Interviewer: The target is a YbjN domain-containing protein from Corynebacterium.

Target sequence: MTAASEVTMDRVIAAMRAFDVELGEPQSTAVPGAVVTGINLNGFDVHFILMGGYLIVRADKPTGEKTDDANPALFLSCQNVNQGSPLPKSVVIDRTPELIVRSEVEILIGAGMTDEQLGLNLGAAVDGVLEAQQKVAEVRATFATAES

Starting minibinder: SEFFDEQSKYISSIEDDDEALDAMLFLVKFLGFSPEAEKMIKELIELVKNGEISKEEFLQKNDYLAHKFRNDKEAVELLRLIKKRSLRVFKRNQ

Here is the predicted structure of the unmutated complex.
Amino acid sequence: MTAASEVTMDRVIAAMRAFDVELGEPQSTAVPGAVVTGINLNGFDVHFILMGGYLIVRADKPTGEKTDDANPALFLSCQNVNQGSPLPKSVVIDRTPELIVRSEVEILIGAGMTDEQLGLNLGAAVDGVLEAQQKVAEVRATFATAES
Amino acid sequence: SEFFDEQSKYISSIEDDDEALDAMLFLVKFLGFSPEAEKMIKELIELVKNGEISKEEFLQKNDYLAHKFRNDKEAVELLRLIKKRSLRVFKRNQ
């Protein structure tokens, strides 16, 4: 077990390679030290954001549902899944004209992490946001079955 | 979100208006807007930077976009920041 050290995007990329996931080139933002990267995993846009003592793992999924449909089912599905777990949180984001589902986890990294801690947290976060996305889709599908 | 809030706070502290507009161009690509929203917001910023839009036309386009994307809270806030900086640019160029 190595000593805890600063979590950098290079370390995130290296840790994700252990899961056979090759992240894209890191991109700096306007905020000094804030870095973003990502990958599409099975149709989910997964982003890794390092900023201000936090590592954010975010999965976004376009739903094909439209703002103008005015159907509450997707919103209720996110609420249902969120009630069953303290993390991750899933929400509908209105990216007019389409609705997306965003699931994300924020990891505190300000005190640093060992490589083992980083790998464990990243694996749990990625699995968590993808599982949340799957659960939202499953709950949403039950509304469609009942509607027919 | 924490990401958007920290980015917008930093951008508000930038003294140089052209640098602030450039920072907003970079931010647009990380927010995950729809392709239409991303394109329209980027084009508006570029028009201001290039001096290719009048103040009155800018205000009309900015207000139109804020209404069109009114359900997207990050888009609305970004358009507010763009407006604030752009008005300073127009005043500087009088």

Designer: All structures and binding outcomes here are computed predictions, not measurements.

Interviewer: Does Phe30Asn, in the binder's second helix, weaken binding?

Designer: No, predicted binding looks about the same, so the starting design remains the baseline. Phe30 lies against target Gln27, Thr29 and Val36. Asparagine makes no lasting contact, but binder Phe26 now reaches Thr29, which may compensate.

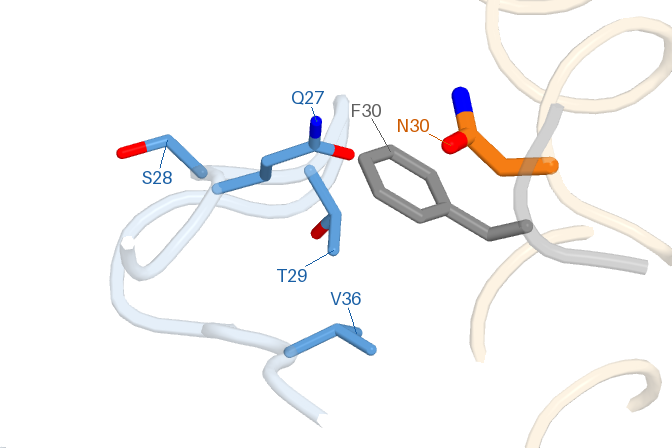
Phe30Asn, with the old side chain gray, the new one orange, and target Gln27, Thr29 and Val36 blue. In every panel, a dashed line is a polar contact in that particular model; the text goes by what most predictions agree on, which may be fewer bonds.

Interviewer: Are Glu2Val and Gln7Phe in the first helix, plus Asn71Tyr in a loop, likely to reinforce the interaction?

Designer: No, they are predicted to undermine it severely. Gln7 had hydrogen-bonded to target Thr29, Asn71 had touched target Asp94, and Glu2 was peripheral. The candidate cannot be placed reliably, and no single edit can be blamed.

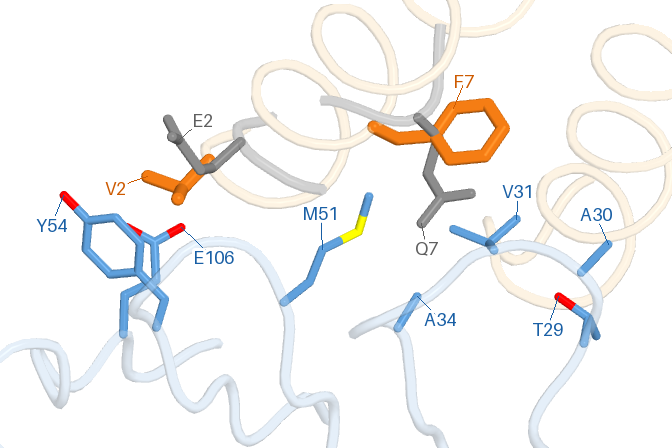
Gln7Phe and Glu2Val with target Thr29, Val31, Met51 and Glu106.

Interviewer: Would the loop variant Asp72Gly bind less well than the baseline?

Designer: Yes, far less well in the prediction, with no dependable bound arrangement. Glycine removes the negative charge that formed a salt bridge with target Arg95, and may also loosen the loop.

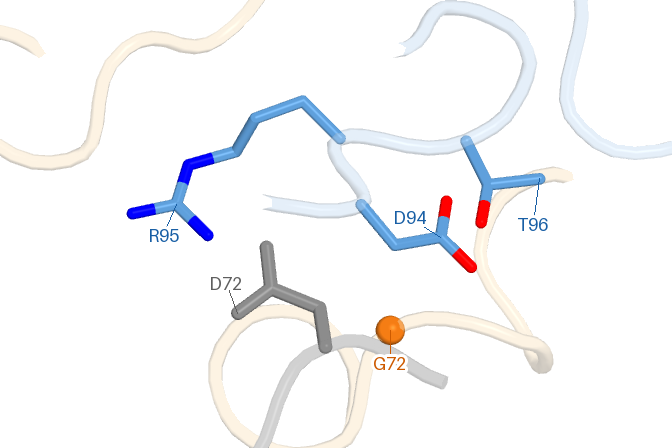
Asp72Gly with target Asp94, Arg95 and Thr96.

Interviewer: Is the Phe30Tyr version a better binder?

Designer: No, the two are predicted to be on par, and phenylalanine stays. Tyrosine's ring still meets target Gln27 and Val36, though not Thr29, and its hydroxyl brings no apparent benefit.

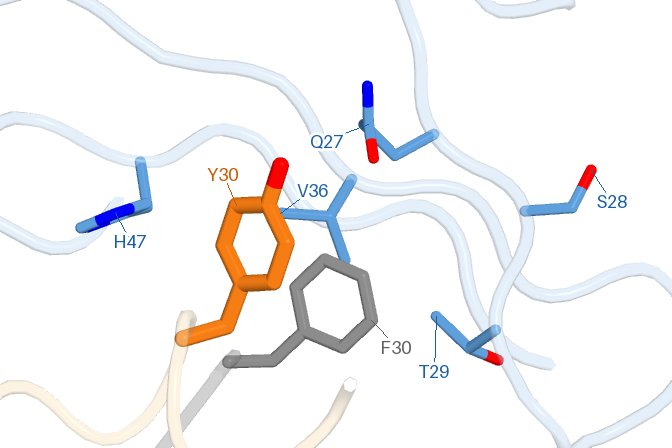
Phe30Tyr with target Gln27, Thr29 and Val36.

Interviewer: Do Leu31Ala in the second helix, Asp72Leu in the loop and Glu74Arg in the fifth helix weaken binding?

Designer: Yes, predicted binding falls sharply, leaving no credible complex. All three original residues held target Arg95, Leu31 by a backbone hydrogen bond and the acids by salt bridges. Removing both acids and adding a positive charge probably makes this site unwelcoming to Arg95.

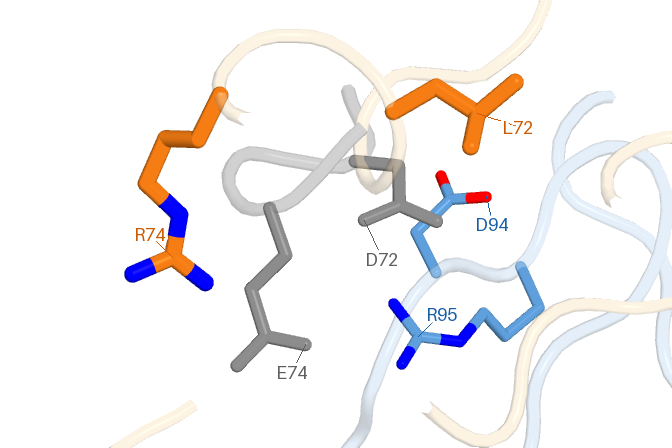
Asp72Leu and Glu74Arg, overlaid on the baseline pose, with target Asp94 and Arg95.

Interviewer: Is the loop edit Asn71Arg likely to reinforce the interaction?

Designer: Yes, predicted binding improves, and this becomes the baseline. Asparagine rested against target Asp94. The longer, positive arginine reaches target Thr67 and forms a salt bridge with Asp68, a plausible source of the gain. Binder Phe26 also picks up target Thr29.

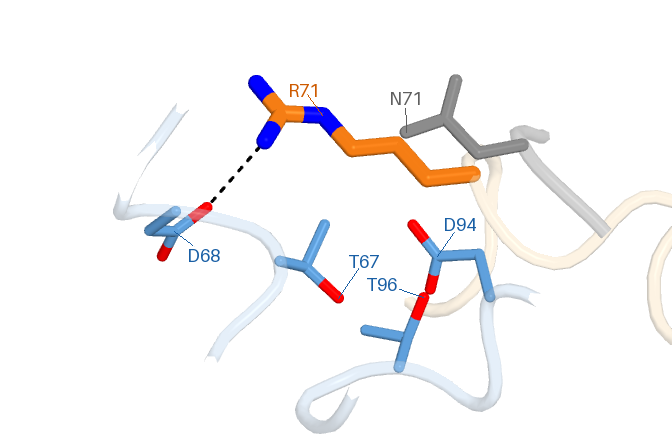
Asn71Arg with target Thr67, Asp68 and Asp94.

Interviewer: Would Leu31Gly bind less well than this baseline?

Designer: Yes, it is expected to bind far less well, and its placement is uncertain. Leu31 bonded to target Arg95 through its backbone, which glycine also has, so leucine's side chain may serve to hold that backbone in position.

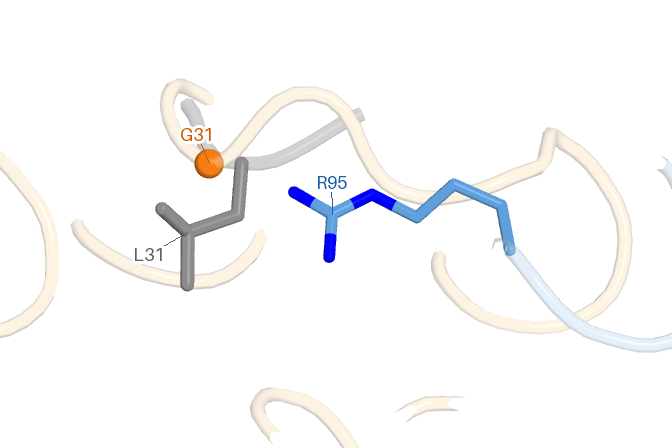
Leu31Gly with target Arg95.

Interviewer: Is a candidate combining Gln7Thr with the loop edits Phe33Asp and Arg71Asp a better binder?

Designer: No, it is modelled as much poorer, without a trustworthy fit. Previously, binder Gln7 bonded to target Thr29, Phe33 leaned on target Arg95, and Arg71 paired with target Asp68. Aspartate at 71 might repel Asp68, but the edits' effects cannot be separated.

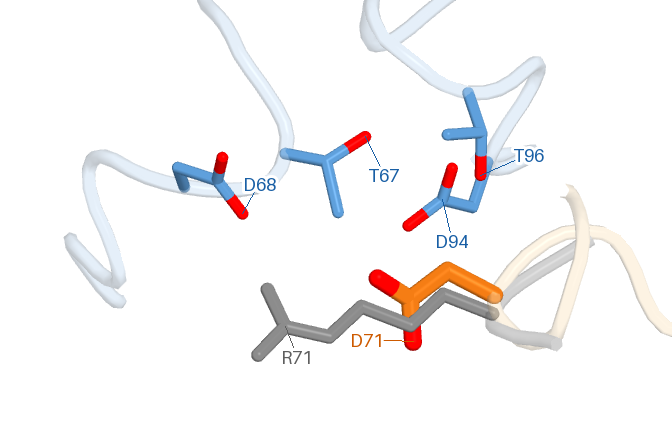
Arg71Asp, overlaid on the baseline pose, with target Thr67, Asp68 and Asp94.

Interviewer: Does Asp72Tyr weaken binding?

Designer: Yes, drastically in the prediction, and no clear complex emerges. Asp72 touched target Asp94 and paired with Arg95. Since tiny glycine and bulky tyrosine both fare badly, the missing charge is the likely common cause.

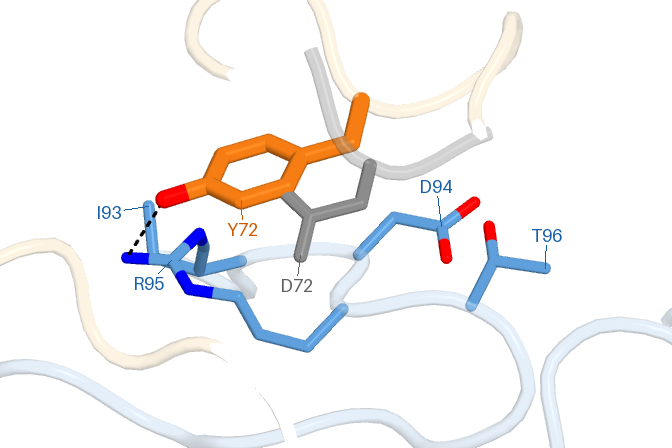
Asp72Tyr with target Asp94 and Arg95.

Interviewer: Is Ile41Met, in the third helix, likely to reinforce the interaction?

Designer: Yes, computed binding is stronger, and the edit is kept. Neither side chain has a stable contact with the target. Binder Gln7 gains packing against target Thr29, perhaps through a shift in the fold, but the contacts offer no direct explanation.

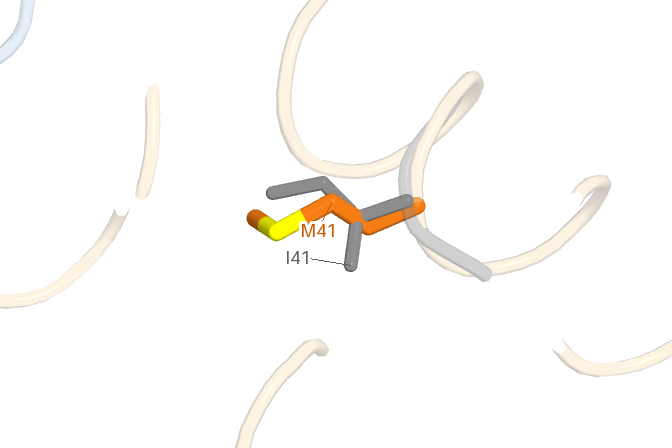
Ile41Met, with no target residue near enough to draw.

Interviewer: Would Glu2Arg and Gln7Phe, with Phe69Tyr in the fourth helix, bind less well than the baseline?

Designer: Yes, predicted binding is weaker. Arg2 gains a salt bridge with target Glu106, and Tyr69 keeps the contact with target Thr96. Phe7 meets target Ala30, Val31 and Met51, but gives up glutamine's hydrogen bonds to Thr29 and the Ala30 backbone. Binder Phe3 and Tyr10 also shed contacts, and these losses may outweigh the new bridge.

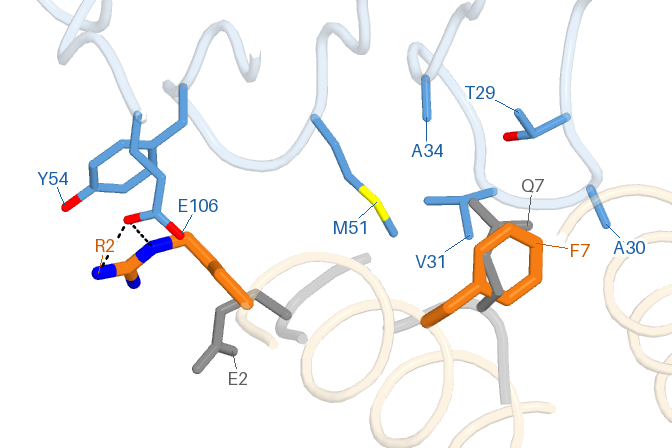
Gln7Phe and Glu2Arg with target Thr29, Ala30, Met51 and Glu106.

Interviewer: Is the Leu31Phe version a better binder?

Designer: No, it is predicted to be poorer. The backbone bond to target Arg95 survives, but binder Gln7 loses its packing against target Thr29. The larger ring may disturb how the binder sits.

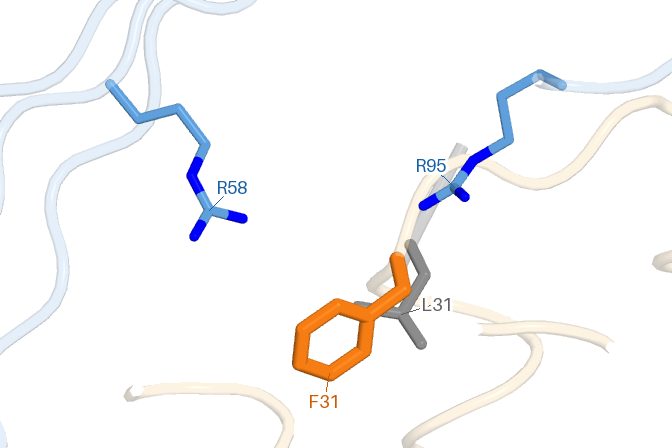
Leu31Phe with target Arg58 and Arg95.

Interviewer: Does Tyr10Phe in the first helix, together with Leu31Ile and Phe69Tyr, weaken binding?

Designer: Yes, the predicted loss is large, with no convincing placement. Tyr10 had covered target Ala30, Val31 and Pro32, while Leu31 and Phe69 met target Arg95 and Thr96 respectively. Isoleucine branches close to the backbone and could distort sensitive position 31, though it is not tested alone.

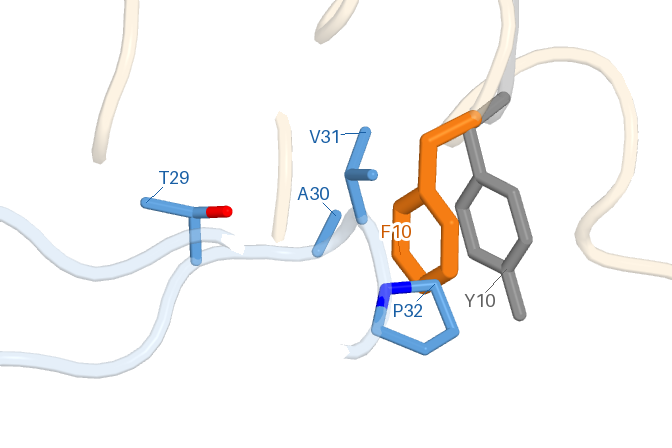
Tyr10Phe, overlaid on the baseline pose, with target Ala30, Val31 and Pro32.

Interviewer: Are Glu2Arg, Tyr10Ala and Phe69Tyr likely to reinforce the interaction?

Designer: Yes, modelled binding strengthens, and all three enter the baseline. Glu2 only grazed target Met51, whereas Arg2 lies against Met51 and Tyr54 and forms a salt bridge with Glu106. Ala10 retains target Ala30 and Val31 but not Pro32, and Tyr69 stays on target Thr96. Binder Phe3 and Gln7 lose some packing. The bridge may help, but it also appeared in the weaker candidate containing Gln7Phe, so credit belongs to the combination.

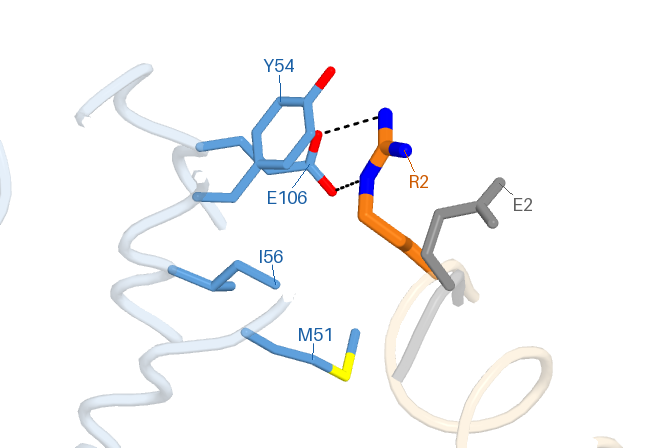
Glu2Arg with target Met51, Tyr54 and Glu106.

Interviewer: Would Phe33Leu bind less well than that baseline?

Designer: Yes, it is expected to. Leucine still touches target Arg95, and binder Gln7 regains target Val31. A flat aromatic ring probably suits arginine's charged group better than a branched aliphatic chain does.

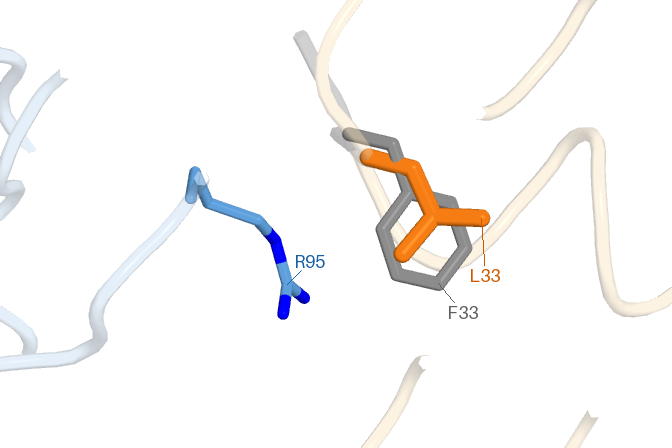
Phe33Leu with target Arg95.

Interviewer: Is the candidate with Ala10Gln, Leu31Trp and Glu74Met a better binder?

Designer: No, it is predicted to be far poorer, with its position unresolved. Ala10 had touched target Ala30 and Val31, Leu31 had bonded to target Arg95, and Glu74 had formed salt bridges with target Arg95 and Arg102. Lost charge and added bulk could both contribute.

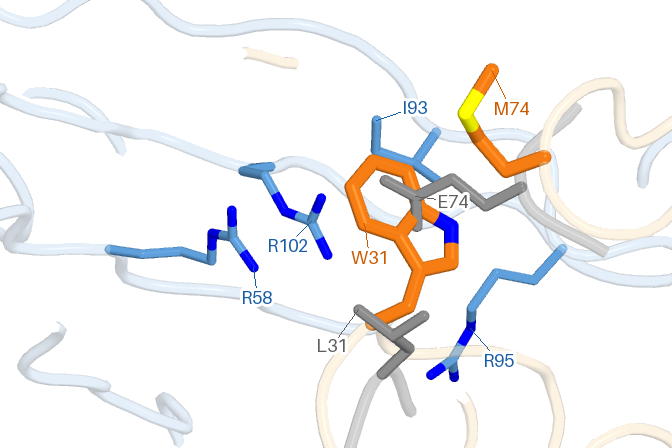
Leu31Trp and Glu74Met with target Arg58, Arg95 and Arg102.

Interviewer: Does Ala23Arg, in the second helix, weaken binding?

Designer: No, predicted binding is about level, so alanine stays. It only brushed target Ala30, while arginine contacts Thr29 and Ala30 and hydrogen-bonds to the Ser28 backbone. Binder Ile11 also gains Ala30, but binder Phe30 leaves target Ile49, possibly cancelling the benefit.

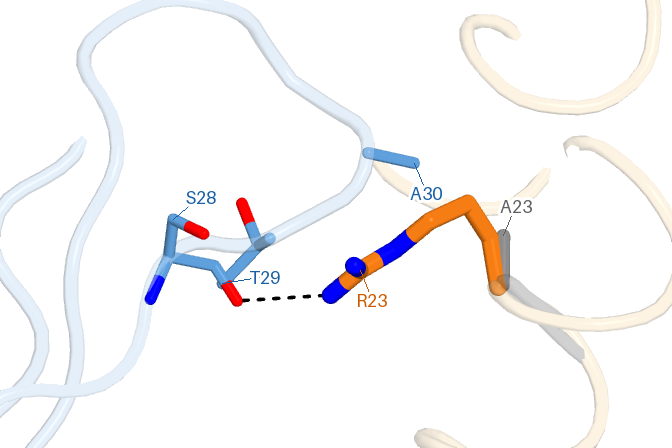
Ala23Arg with target Ser28, Thr29 and Ala30.

Interviewer: Is Lys68Gly, in the fourth helix, likely to reinforce the interaction?

Designer: No, it is predicted to undermine it greatly. Either residue scarcely reaches target Thr96, yet the hydrogen bonds from binder Gly32 to target Arg95 and from binder Ser34 to Thr96 vanish, as does binder Phe30's contact with target Ile49. New contacts, from binder Gln7 to target Val31 and binder Leu31 to target Arg102, do not compensate. Glycine may destabilize the helix and shift the interface.

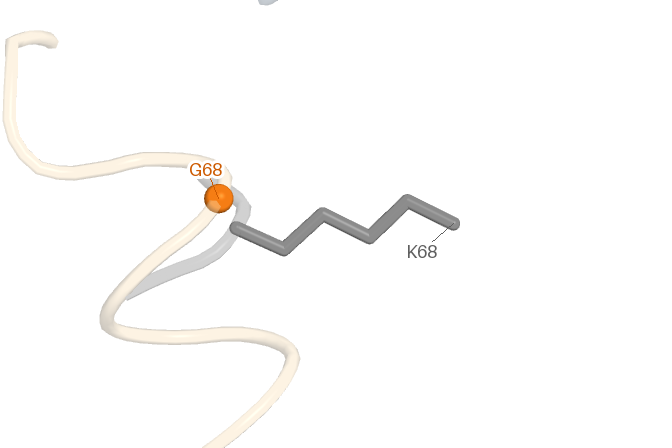
Lys68Gly, with no target residue near enough to draw.

Interviewer: Which design is best overall?

Designer: The one carrying Glu2Arg, Tyr10Ala, Ile41Met, Phe69Tyr and Asn71Arg. It is predicted to bind far better than the start, with a confidently modelled interface.

Its sequence: SRFFDEQSKAISSIEDDDEALDAMLFLVKFLGFSPEAEKMMKELIELVKNGEISKEEFLQKNDYLAHKYRRDKEAVELLRLIKKRSLRVFKRNQ

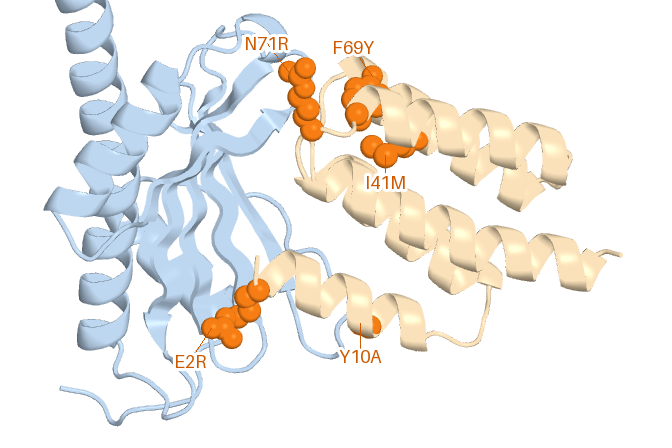
The final complex, with the target pale blue, the binder pale orange and side chains that differ from the start as orange spheres.

Interviewer: What does this target want from a binder?

Designer: The predictions favor surrounding target Arg95 with acids at binder positions 72 and 74, an aromatic ring at 33, and backbone hydrogen bonds from Leu31 and Gly32. They favor arginine at 71, facing target Asp68, and, alongside Ala10 and Tyr69, arginine at 2, facing target Glu106.

Binder Phe3, Phe26 and Phe30 cover a largely hydrophobic patch including target Val36, Ile49 and Met51, although position 30 tolerates asparagine or tyrosine in the starting design. Binder Gln7 supplies hydrogen bonds to the target's loop at Thr29 and Ala30.

The predictions argue against removing Asp72's charge, replacing Leu31 or putting glycine at binder position 68. Extra contacts do not guarantee a gain, and residues with little or no target contact, such as binder Met41 and Lys68, still matter, probably by supporting the binder's shape.